Mutating an antibody Fv against a putative pterin-4-alpha-carbinolamine dehydratase

The binder covers a stretch of beta sheet and a neighbouring loop on a putative pterin-4-alpha-carbinolamine dehydratase from Flavobacteriia.

Target sequence: MEKLTEVQIAEKLKALPHWTFADGYLVSTFQFNDFKECFSAMSRIAFECESHGHHPDWSNRYNRLLIKLITHDAKGVTQKDFDLAGSIEECMISKG

Starting Fv: VH: QVQLVQSGAEVKKPGSSVKVSCKASGYIDPDSDVHWVRQAPGQGLEWMGVILLEFGFTDYNQRFKGRVTITADESTSTAYMELSSLRSEDTAVYYCARYGNEGRAVAYWGQGTLVTVSS VL: DIVMTQTPLSLSVTPGQPASISCRSSRSLPENPGIWGLHWYLQKPGQSPQLLIYKASNRHIGVPDRFSGSGSGTDFTLKISRVEAEDVGVYYCSQLLSTPMTFGQGTKLEIK

Computed backbone of the complex, before any changes:
């Protein structure tokens, strides 16, 4: 599990258009219709986090969700962060 | 009407810093993100960065390489952009911009602040 | 960075005639509800940019219905069914799918 270079991150971000690399993290924000939909999405994401054995640094305010991904042991972004980001995106598509 | 009112024009020497303010008047979502965009004379629009007020999180265009600092004072509904180590190519009109009620479309723009950098 | 490419960069239109501006993004812009899309701005001479169209096809409040937007994926179009004198200025497309927010080069509309 190795820290990715910024060139590698930029290349992998081509597949994740809602995500950016900022301040050492993969970062995305989401906005929902209300708190219930936001919390439901967070609950679905939590199950994916347990499946991956990997967890975000995230914040929620009412219907907004900020998600930051990093691999602390690697002191940077790794493939684990990209794998989880992909699963999070799938949770957003299926919220209906 | 919602207005974003920016501080006045400034003339600066190379190597100095400038801090532009942006104050909301009228109703605007107090948690909406604040973007900063500049426009050099005769040129297009260039995004500088954003502050996510709800989260206290900032994201900057890498082109500026740490020369930009965006802050906000929520008690006064005022955002600030500071650009340091000014160069002549930083001569531009600087805009603040915020979301309207139409999702994440940036709808409200300040009047612009001309910053002129000359020796 | 997502590159936004506008064509044409300049156009001159007889009043009352239609105009069309194309914008192409270097990557697909998703259409998911409540998330990002392609936006169009007009910067009239001496003014700040003003929002015309958000999420590819939705007119901002107060924008005349002669303005319409269309497109999806990587290809988007702004149309003006009948150009009027107050439509002069520079038109920009933009995206905020990911940072940095990026703009097309601009299309200068003039009346001939």
């Amino acid at each position: 599990m190795e820290k990715l270079t910024e060139v590698q991150i930029a290349e992998k971000l081509k597949a994740l258009p809602h995500w950016t690399f900022a301040d050492g993290y993969l970062v995305s924000t989401f906005q929902f219709n209300d708190f219930k939909e936001c919390f439901s999405a967070m609950s679905r994401i939590a199950f994916e986090c347990e499946s991956h054995g990997h967890h975000p640094d995230w914040s929620n305010r009412y219907n907004r969700l900020l998600i930051k991904l990093i691999t602390h042991d690697a002191k940077g972004v790794t493939q684990k962060d990209f794998d989880l980001a992909g699963s999070i995106e799938e949770c957003m598509i299926s919220k209906g | 009407q919602v207005q974003l009112v920016q501080s006045g024009a400034e003339v600066k020497k190379p190597g100095s810093s400038v801090k532009v303010s942006c104050k909301a008047s009228g109703y605007i979502d107090p948690d909406s993100d604040v973007h900063w965009v500049r426009q050099a004379p005769g040129q297009g629009l260039e995004w500088m960065g954003v502050i996510l007020l709800e989260f206290g999180f900032t994201d900057y265009n890498q082109r500026f390489k740490g020369r930009v600092t965006i802050t906000a004072d929520e008690s006064t509904s005022t955002a600030y952009m500071e650009l340091s180590s000014l160069r002549s190519e930083d001569t531009a009109v600087y805009y603040c911009a915020r979301y309207g009620n139409e999702g994440r479309a940036v709808a409200y723009w300040g009047q612009g602040t001309l910053v002129t950098v000359s020796s | 960075d997502i590159v936004m490419t506008q064509t044409p960069l300049s156009l001159s239109v007889t009043p009352g005639q239609p105009a069309s501006i194309s914008c192409r993004s270097s990557r697909s812009l998703p259409e998911n509800p409540g998330i990002w899309g392609l936006h169009w701005y007009l910067q009239k001479p001496g003014q700040s940019p003003q929002l015309l169209i958000y999420k590819a096809s939705n007119r901002h409040i107060g924008v005349p219905d002669r303005f319409s937007g269309s497109g999806s994926g990587t290809d988007f179009t702004l149309k003006i069914s009948r150009v009027e004198a107050e439509d002069v200025g520079v038109y920009y497309c933009s995206q905020l799918l990911s940072t940095p927010m990026t703009f097309g080069q601009g299309t200068k509309l003039e009346i001939k």

Heavy and light chain residues carry the prefixes H: and L:, target residues carry none, and numbering is sequential along each chain. At the start, the heavy chain meets the sheet around Arg61, Arg64 and Val27, while the light chain meets Pro17, His18 and Thr20. Every structure and outcome here is a computed prediction, with no affinity experiment behind it.

1. Q: H:Asp33 forms a salt bridge with Arg64, H:Phe55 lies against Ser59, Arg61, Arg64 and Leu66, and L:Leu97 rests on Pro17 and His18. What follows from H:Asp33Asn, H:Phe55Asn and L:Leu97Ile together? A: The modelled interaction gets weaker, and the starting design remains the current lead. No reliable pose emerges. Losing a charge pair and a large nonpolar surface probably hurts, but the effects cannot be separated.

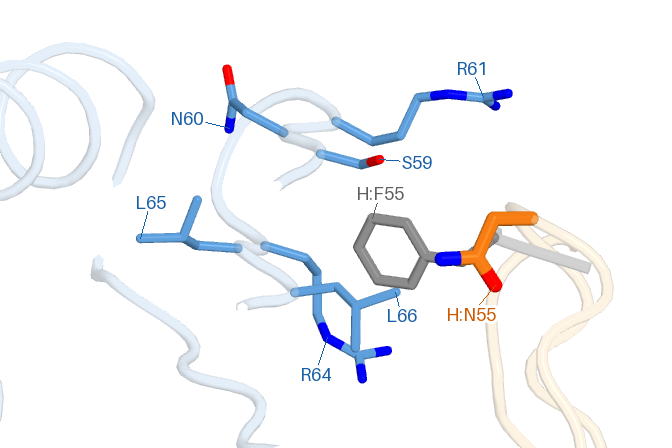
H:Phe55Asn laid onto the earlier pose, with the old side chain gray, the new one orange, and target residues including Arg61, Arg64 and Leu66 blue. These views use one predicted model apiece and draw its polar contacts as dashes; the description keeps to bonds found in a majority of the models.

2. Q: H:Arg104 sits near the similarly charged Arg64, L:Arg27 rests on Pro17, and L:Ser98 grazes that proline. How do H:Arg104Trp, L:Arg27Tyr and L:Ser98Trp fare? A: The candidate scores about level with the current lead and is not kept. In a shifted pose, H:Trp104 meets Phe32 and Asn33, L:Tyr27 meets Pro17, His18 and Ile93, and L:Trp98 meets His18, Phe30 and Ile93. These contacts do not explain the lack of gain.

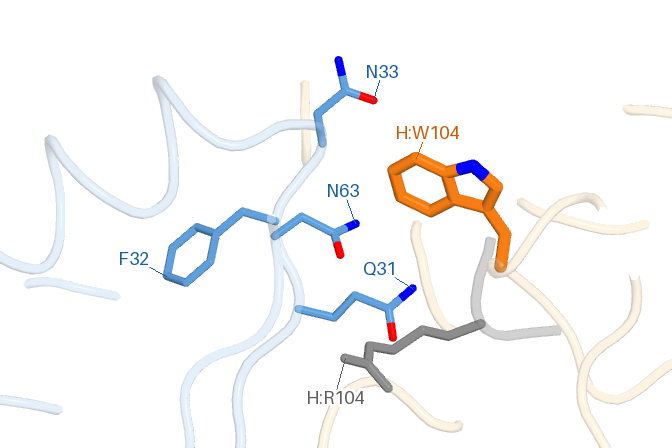
H:Arg104Trp near Gln31, Phe32 and Asn33, with the old binder laid onto the new pose.

3. Q: In CDR-H2, H:Glu54 lies against Arg61, makes a backbone hydrogen bond to it and pairs with Arg64, while H:Phe55 covers both arginines. What do H:Glu54Leu and H:Phe55Tyr do? A: The pair scores below the current lead and is dropped. Its placement is uncertain. Leucine cannot form the salt bridge, and tyrosine's hydroxyl may fit poorly, so either could be responsible.

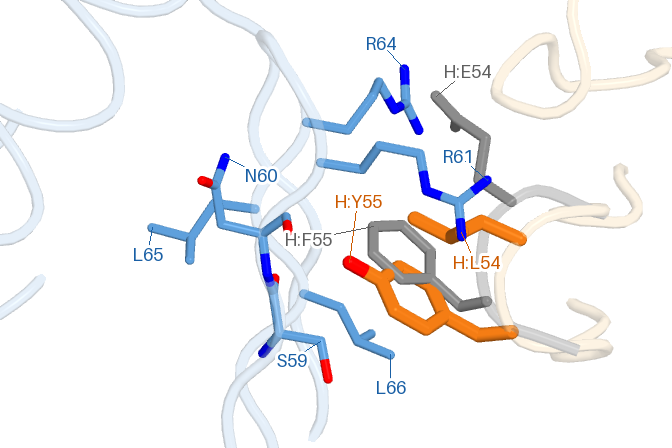
H:Glu54Leu and H:Phe55Tyr beside Ser59, Arg61, Arg64 and Leu66.

4. Q: Suppose H:Glu54His replaces that same partner of Arg64, while L:Leu97Gly changes the residue on Pro17 and His18. What happens? A: The modelled interaction weakens, so neither is kept. No dependable pose is available, but mostly neutral histidine is probably a poor substitute for an acid, and glycine has no side chain to cover the loop.

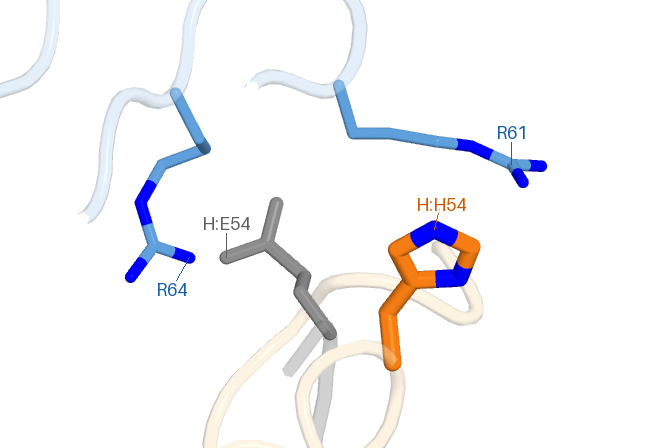
H:Glu54His with Arg61 and Arg64.

5. Q: H:Asp59 only brushes Thr20 and Ala22. What comes of H:Asp59Trp? A: The result is essentially unchanged, and aspartate stays. Tryptophan spreads over Thr20, Val27 and Thr29, but covering this partly polar patch may repay little more than the cost of displacing water.

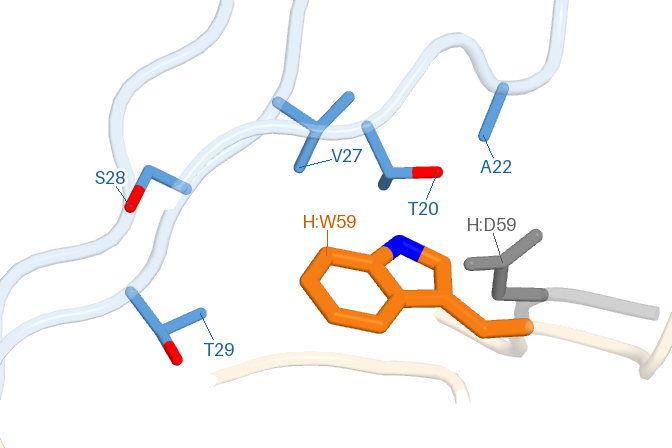
H:Asp59Trp beside Thr20, Ala22, Val27 and Thr29.

6. Q: H:Phe57 sits on Ala22 and Val27, whereas L:Asn32 has no lasting target contact. How does a candidate with H:Phe57Leu and L:Asn32Glu compare? A: It scores below the current lead and is discarded. Its pose is unresolved. Leucine may cover the nonpolar patch less well than a ring, or the new charge may be unwelcome.

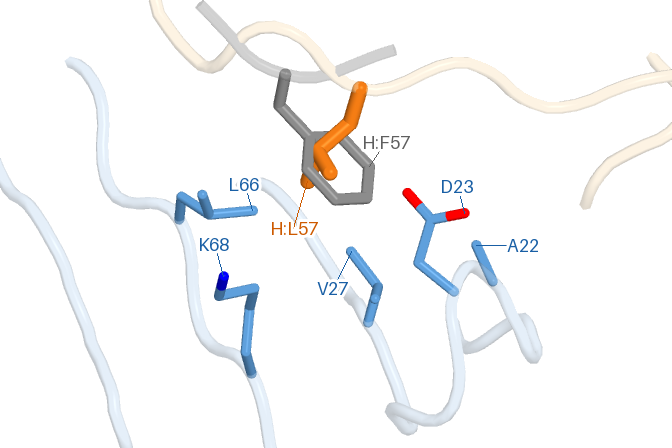
H:Phe57Leu with Ala22, Val27 and Leu66.

7. Q: What if L:Asn32, which lacks a steady partner, changes alone through L:Asn32Ser? A: The modelled interaction holds about steady, and the current lead stands. Serine just reaches Ile93 and is probably too small and polar to gain much there.

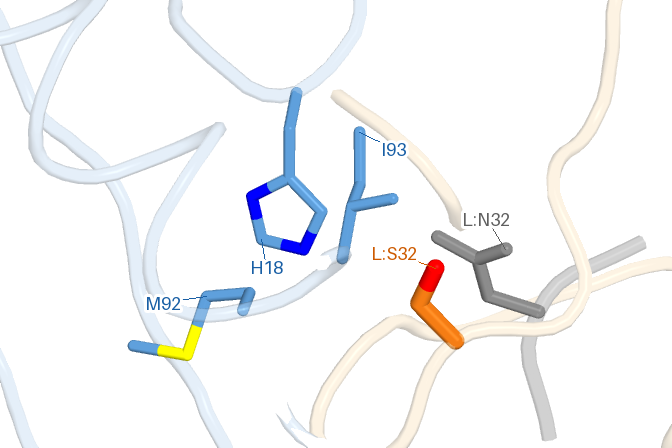
L:Asn32Ser near His18, Met92 and Ile93.

8. Q: H:Arg104 lies near Arg64, and L:Pro30 lightly touches His18. What is the effect of H:Arg104Glu with L:Pro30Asn? A: This candidate roughly ties with the current lead and is set aside. Neither new residue holds a target contact, though the pose shifts and L:Arg27 gains a hydrogen bond to His18 and a salt bridge with Glu89. Any relief of repulsion might be offset by losing proline's rigidity.

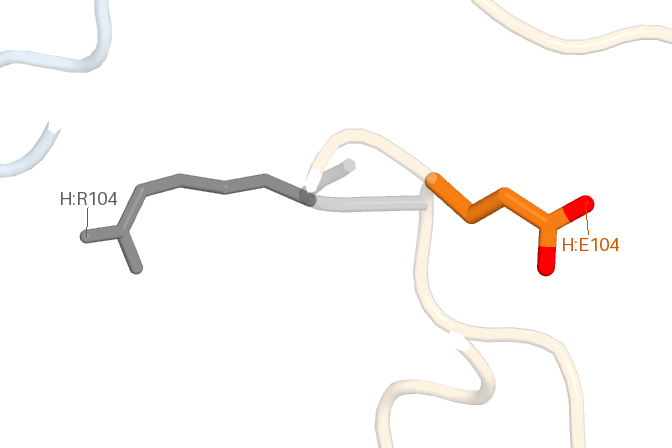
H:Arg104Glu with the old binder laid onto the new pose and no target residue close enough to draw.

9. Q: L:Asn32 in CDR-L1 still has no firm contact. How does L:Asn32Val turn out? A: The modelled interaction gets stronger, and this candidate becomes the current lead. Valine lightly touches His18, Met92 and Ile93. A branched nonpolar side chain probably suits this largely hydrophobic patch better than asparagine or serine, although such light contacts may not be the whole explanation.

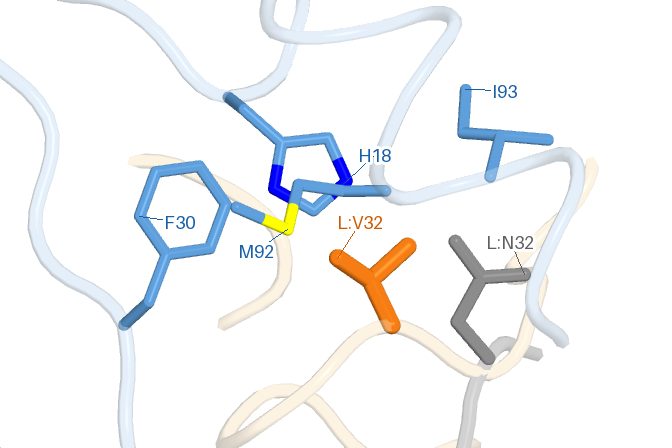
L:Asn32Val with His18, Phe30, Met92 and Ile93.

10. Q: H:Glu54 makes a backbone hydrogen bond to Arg61 and lies against Arg64 in a salt bridge. What does H:Glu54Asp bring? A: It scores above the current lead and is carried forward. Aspartate keeps these contacts, while H:Phe55 adds Leu65, and L:Trp36 settles against Thr29 and hydrogen bonds to its backbone. The shorter acid may hold the same charge pair with less flexibility and seat the binder more closely.

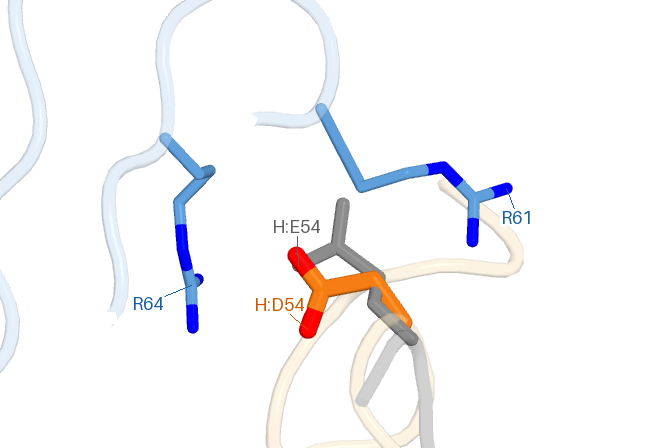
H:Glu54Asp beside Arg61 and Arg64.

11. Q: L:Leu38 makes no sustained contact with the target. What results from L:Leu38Ala? A: The modelled interaction gets much weaker, and leucine stays. Alanine also lacks a steady contact, but L:Gly34 loses its backbone hydrogen bond with Gln31, and L:Trp36 loses its contact with His18 and its hydrogen bond to Thr29. Leucine likely supports CDR-L1 from within.

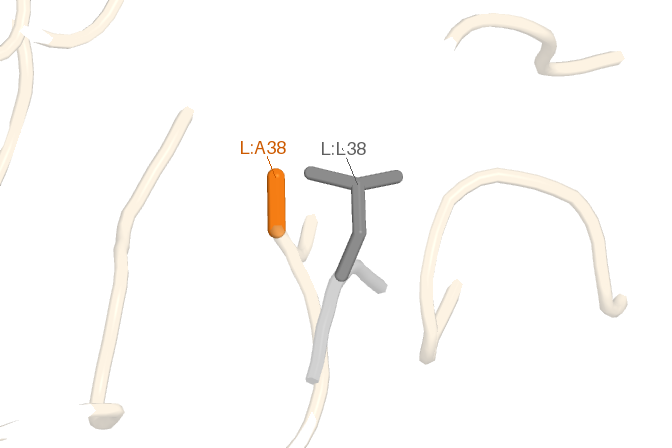
L:Leu38Ala, with no target residue near enough to show.

12. Q: H:Gly103 makes a backbone hydrogen bond to Gln31, and L:Leu97 makes one to His18 while covering it and Pro17. Where do H:Gly103Ile and L:Leu97Ile leave the design? A: It stays about even with the current lead, and neither is adopted. H:Ile103 loses Gln31, and L:Ile97 retains only packing against His18. Contacts elsewhere are both lost and gained, and additions such as a hydrogen bond from H:Tyr99 to Gln31 may compensate.

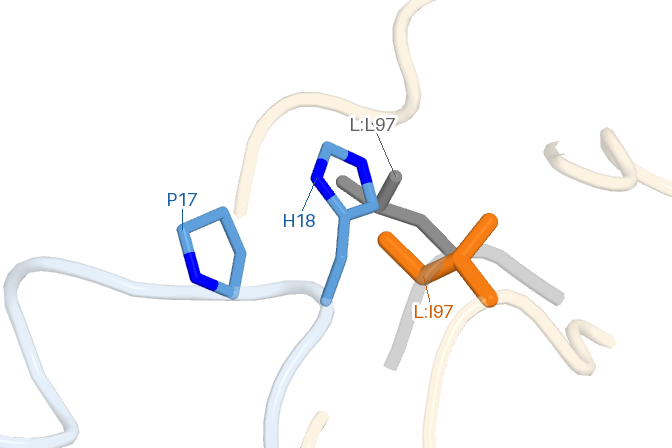
L:Leu97Ile with Pro17 and His18.

13. Q: H:Phe55 now lies across Ser59, Arg61, Arg64, Leu65 and Leu66. How does H:Phe55Glu perform? A: It scores far below the current lead and is rejected. No trustworthy pose is found. Despite the two arginines, this position seems to need a broad nonpolar face, which can rest on both their side chains and the leucines.

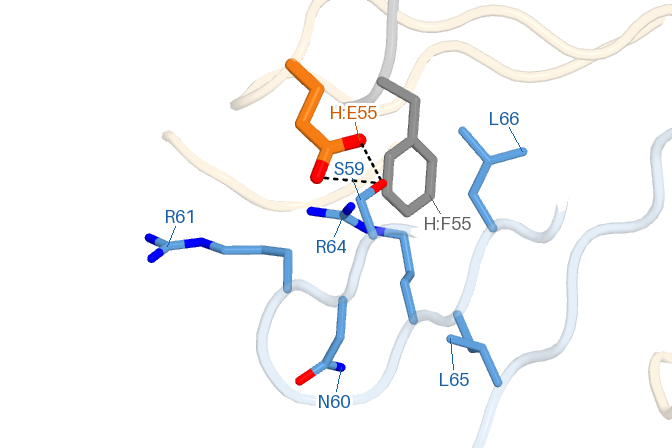
H:Phe55Glu among Ser59, Arg61, Arg64, Leu65 and Leu66.

14. Q: H:Tyr99 grazes Gln31 and Arg64, while H:Ala105 and L:Ile35 have no stable target contacts. What about H:Tyr99Lys, H:Ala105Thr and L:Ile35Thr? A: Together they strengthen the modelled interaction, and all three enter the current lead. H:Lys99 puts a positive charge near Arg64, H:Thr105 has no steady partner, and L:Thr35 brushes His18. L:Pro33 gains a backbone hydrogen bond with Gln31 and H:Asp59 meets Thr20, but L:Trp36 leaves His18 and Thr29. These mixed changes do not clearly explain the gain or single out one mutation.

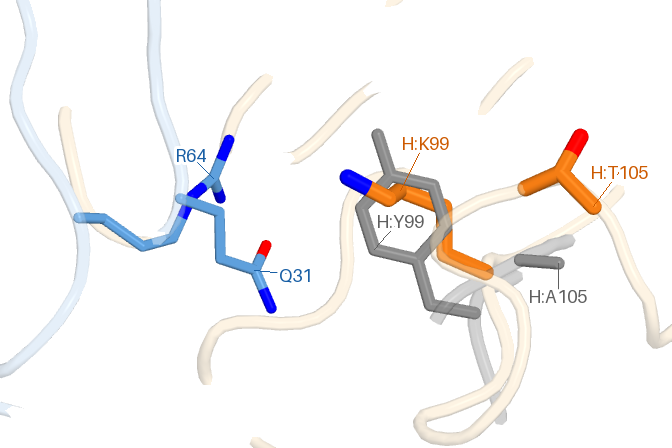
H:Tyr99Lys and H:Ala105Thr with Gln31 and Arg64.

15. Q: L:Leu38 still has no persistent target contact. What does L:Leu38Ala do in this background? A: The candidate scores below the current lead, so leucine is retained. Alanine gains no contact, and nothing at the interface accounts for the decline. A role for leucine in supporting the loop would fit both results.

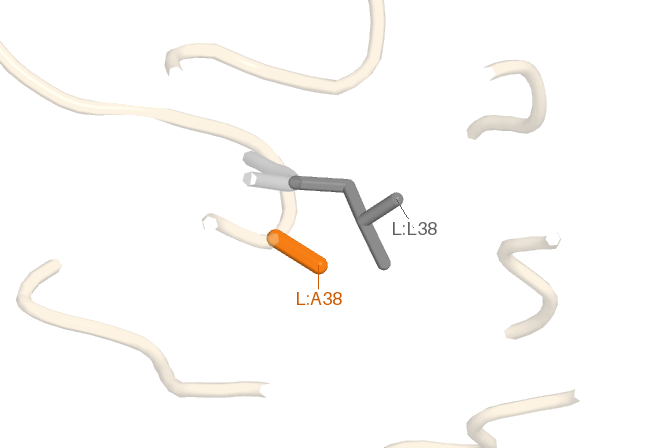
L:Leu38Ala in this background, with no target residue within drawing range.

16. Q: H:Arg104 now hydrogen bonds to Asn33, and L:Pro100 has no regular target partner. What follows from H:Arg104Glu with L:Pro100Thr? A: The modelled interaction gets stronger, and both are kept. H:Glu104 skims Gln31, while L:Thr100 holds no contact. H:Phe55 adds Asn60, H:Phe57 trades Ala22 for Leu66, and L:Ile2 reaches Pro17, although L:Leu97 and L:Ser98 lose hydrogen bonds to His18 and Pro17 respectively. The acid may balance nearby positive charge, but it brought no gain alongside L:Pro30Asn, so its partner mutation or the background probably matters.

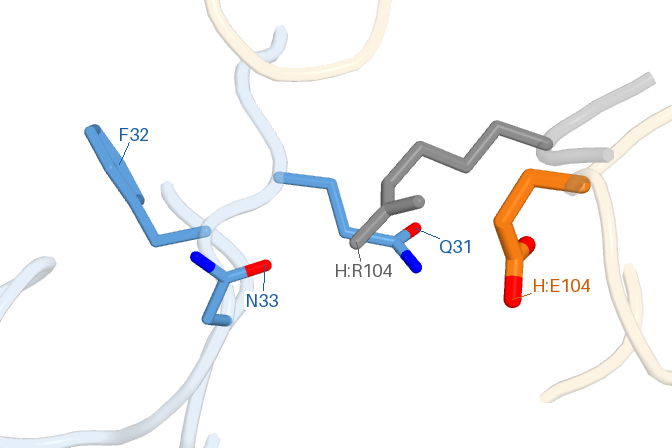
H:Arg104Glu near Gln31, Phe32 and Asn33.

Candidate 16 is the best overall, scoring far above the start with a confidently predicted interface. It carries H:Glu54Asp, H:Tyr99Lys, H:Arg104Glu, H:Ala105Thr, L:Asn32Val, L:Ile35Thr and L:Pro100Thr.

Final Fv: VH: QVQLVQSGAEVKKPGSSVKVSCKASGYIDPDSDVHWVRQAPGQGLEWMGVILLDFGFTDYNQRFKGRVTITADESTSTAYMELSSLRSEDTAVYYCARKGNEGETVAYWGQGTLVTVSS VL: DIVMTQTPLSLSVTPGQPASISCRSSRSLPEVPGTWGLHWYLQKPGQSPQLLIYKASNRHIGVPDRFSGSGSGTDFTLKISRVEAEDVGVYYCSQLLSTTMTFGQGTKLEIK

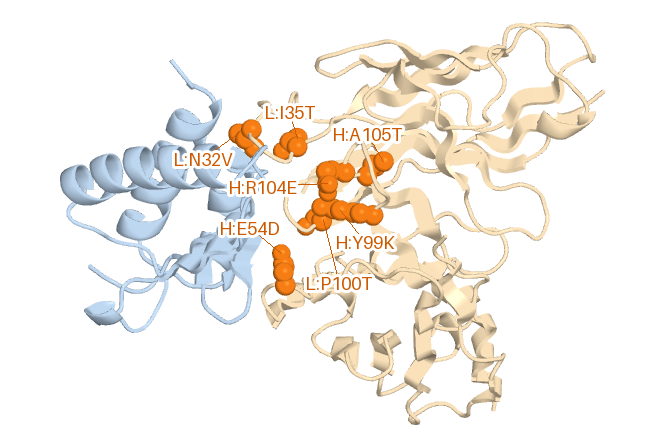
The whole final complex, with the target pale blue, the binder pale orange and side chains that differ from the start as orange spheres.

On the sheet, the predictions favor acids beside Arg64, at H:Asp33 and H:Asp54, with aspartate preferred to glutamate at the latter position. They also favor a nonpolar ring at H:Phe55, across Arg61, Arg64 and the adjoining leucines. H:Phe57 covers Val27 and Leu66, though neither it nor H:Asp33 is tested alone.

On the light chain side, they favor a compact hydrophobic residue at L:Val32, which ends up against His18, Phe30, Met92 and Ile93. The backbones of L:Pro33 and L:Gly34 pair with Gln31, apparently supported by L:Leu38. L:Ile2, L:Arg27, L:Leu29 and L:Leu97 gather around Pro17, and L:Ser98 hydrogen bonds to Thr29.

The predictions argue most clearly against an acid in place of H:Phe55 and against trimming L:Leu38. Candidates that remove either acid paired with Arg64 also score lower, though always with other mutations present. Adding large aromatic residues brings more contacts here without a predicted gain in binding.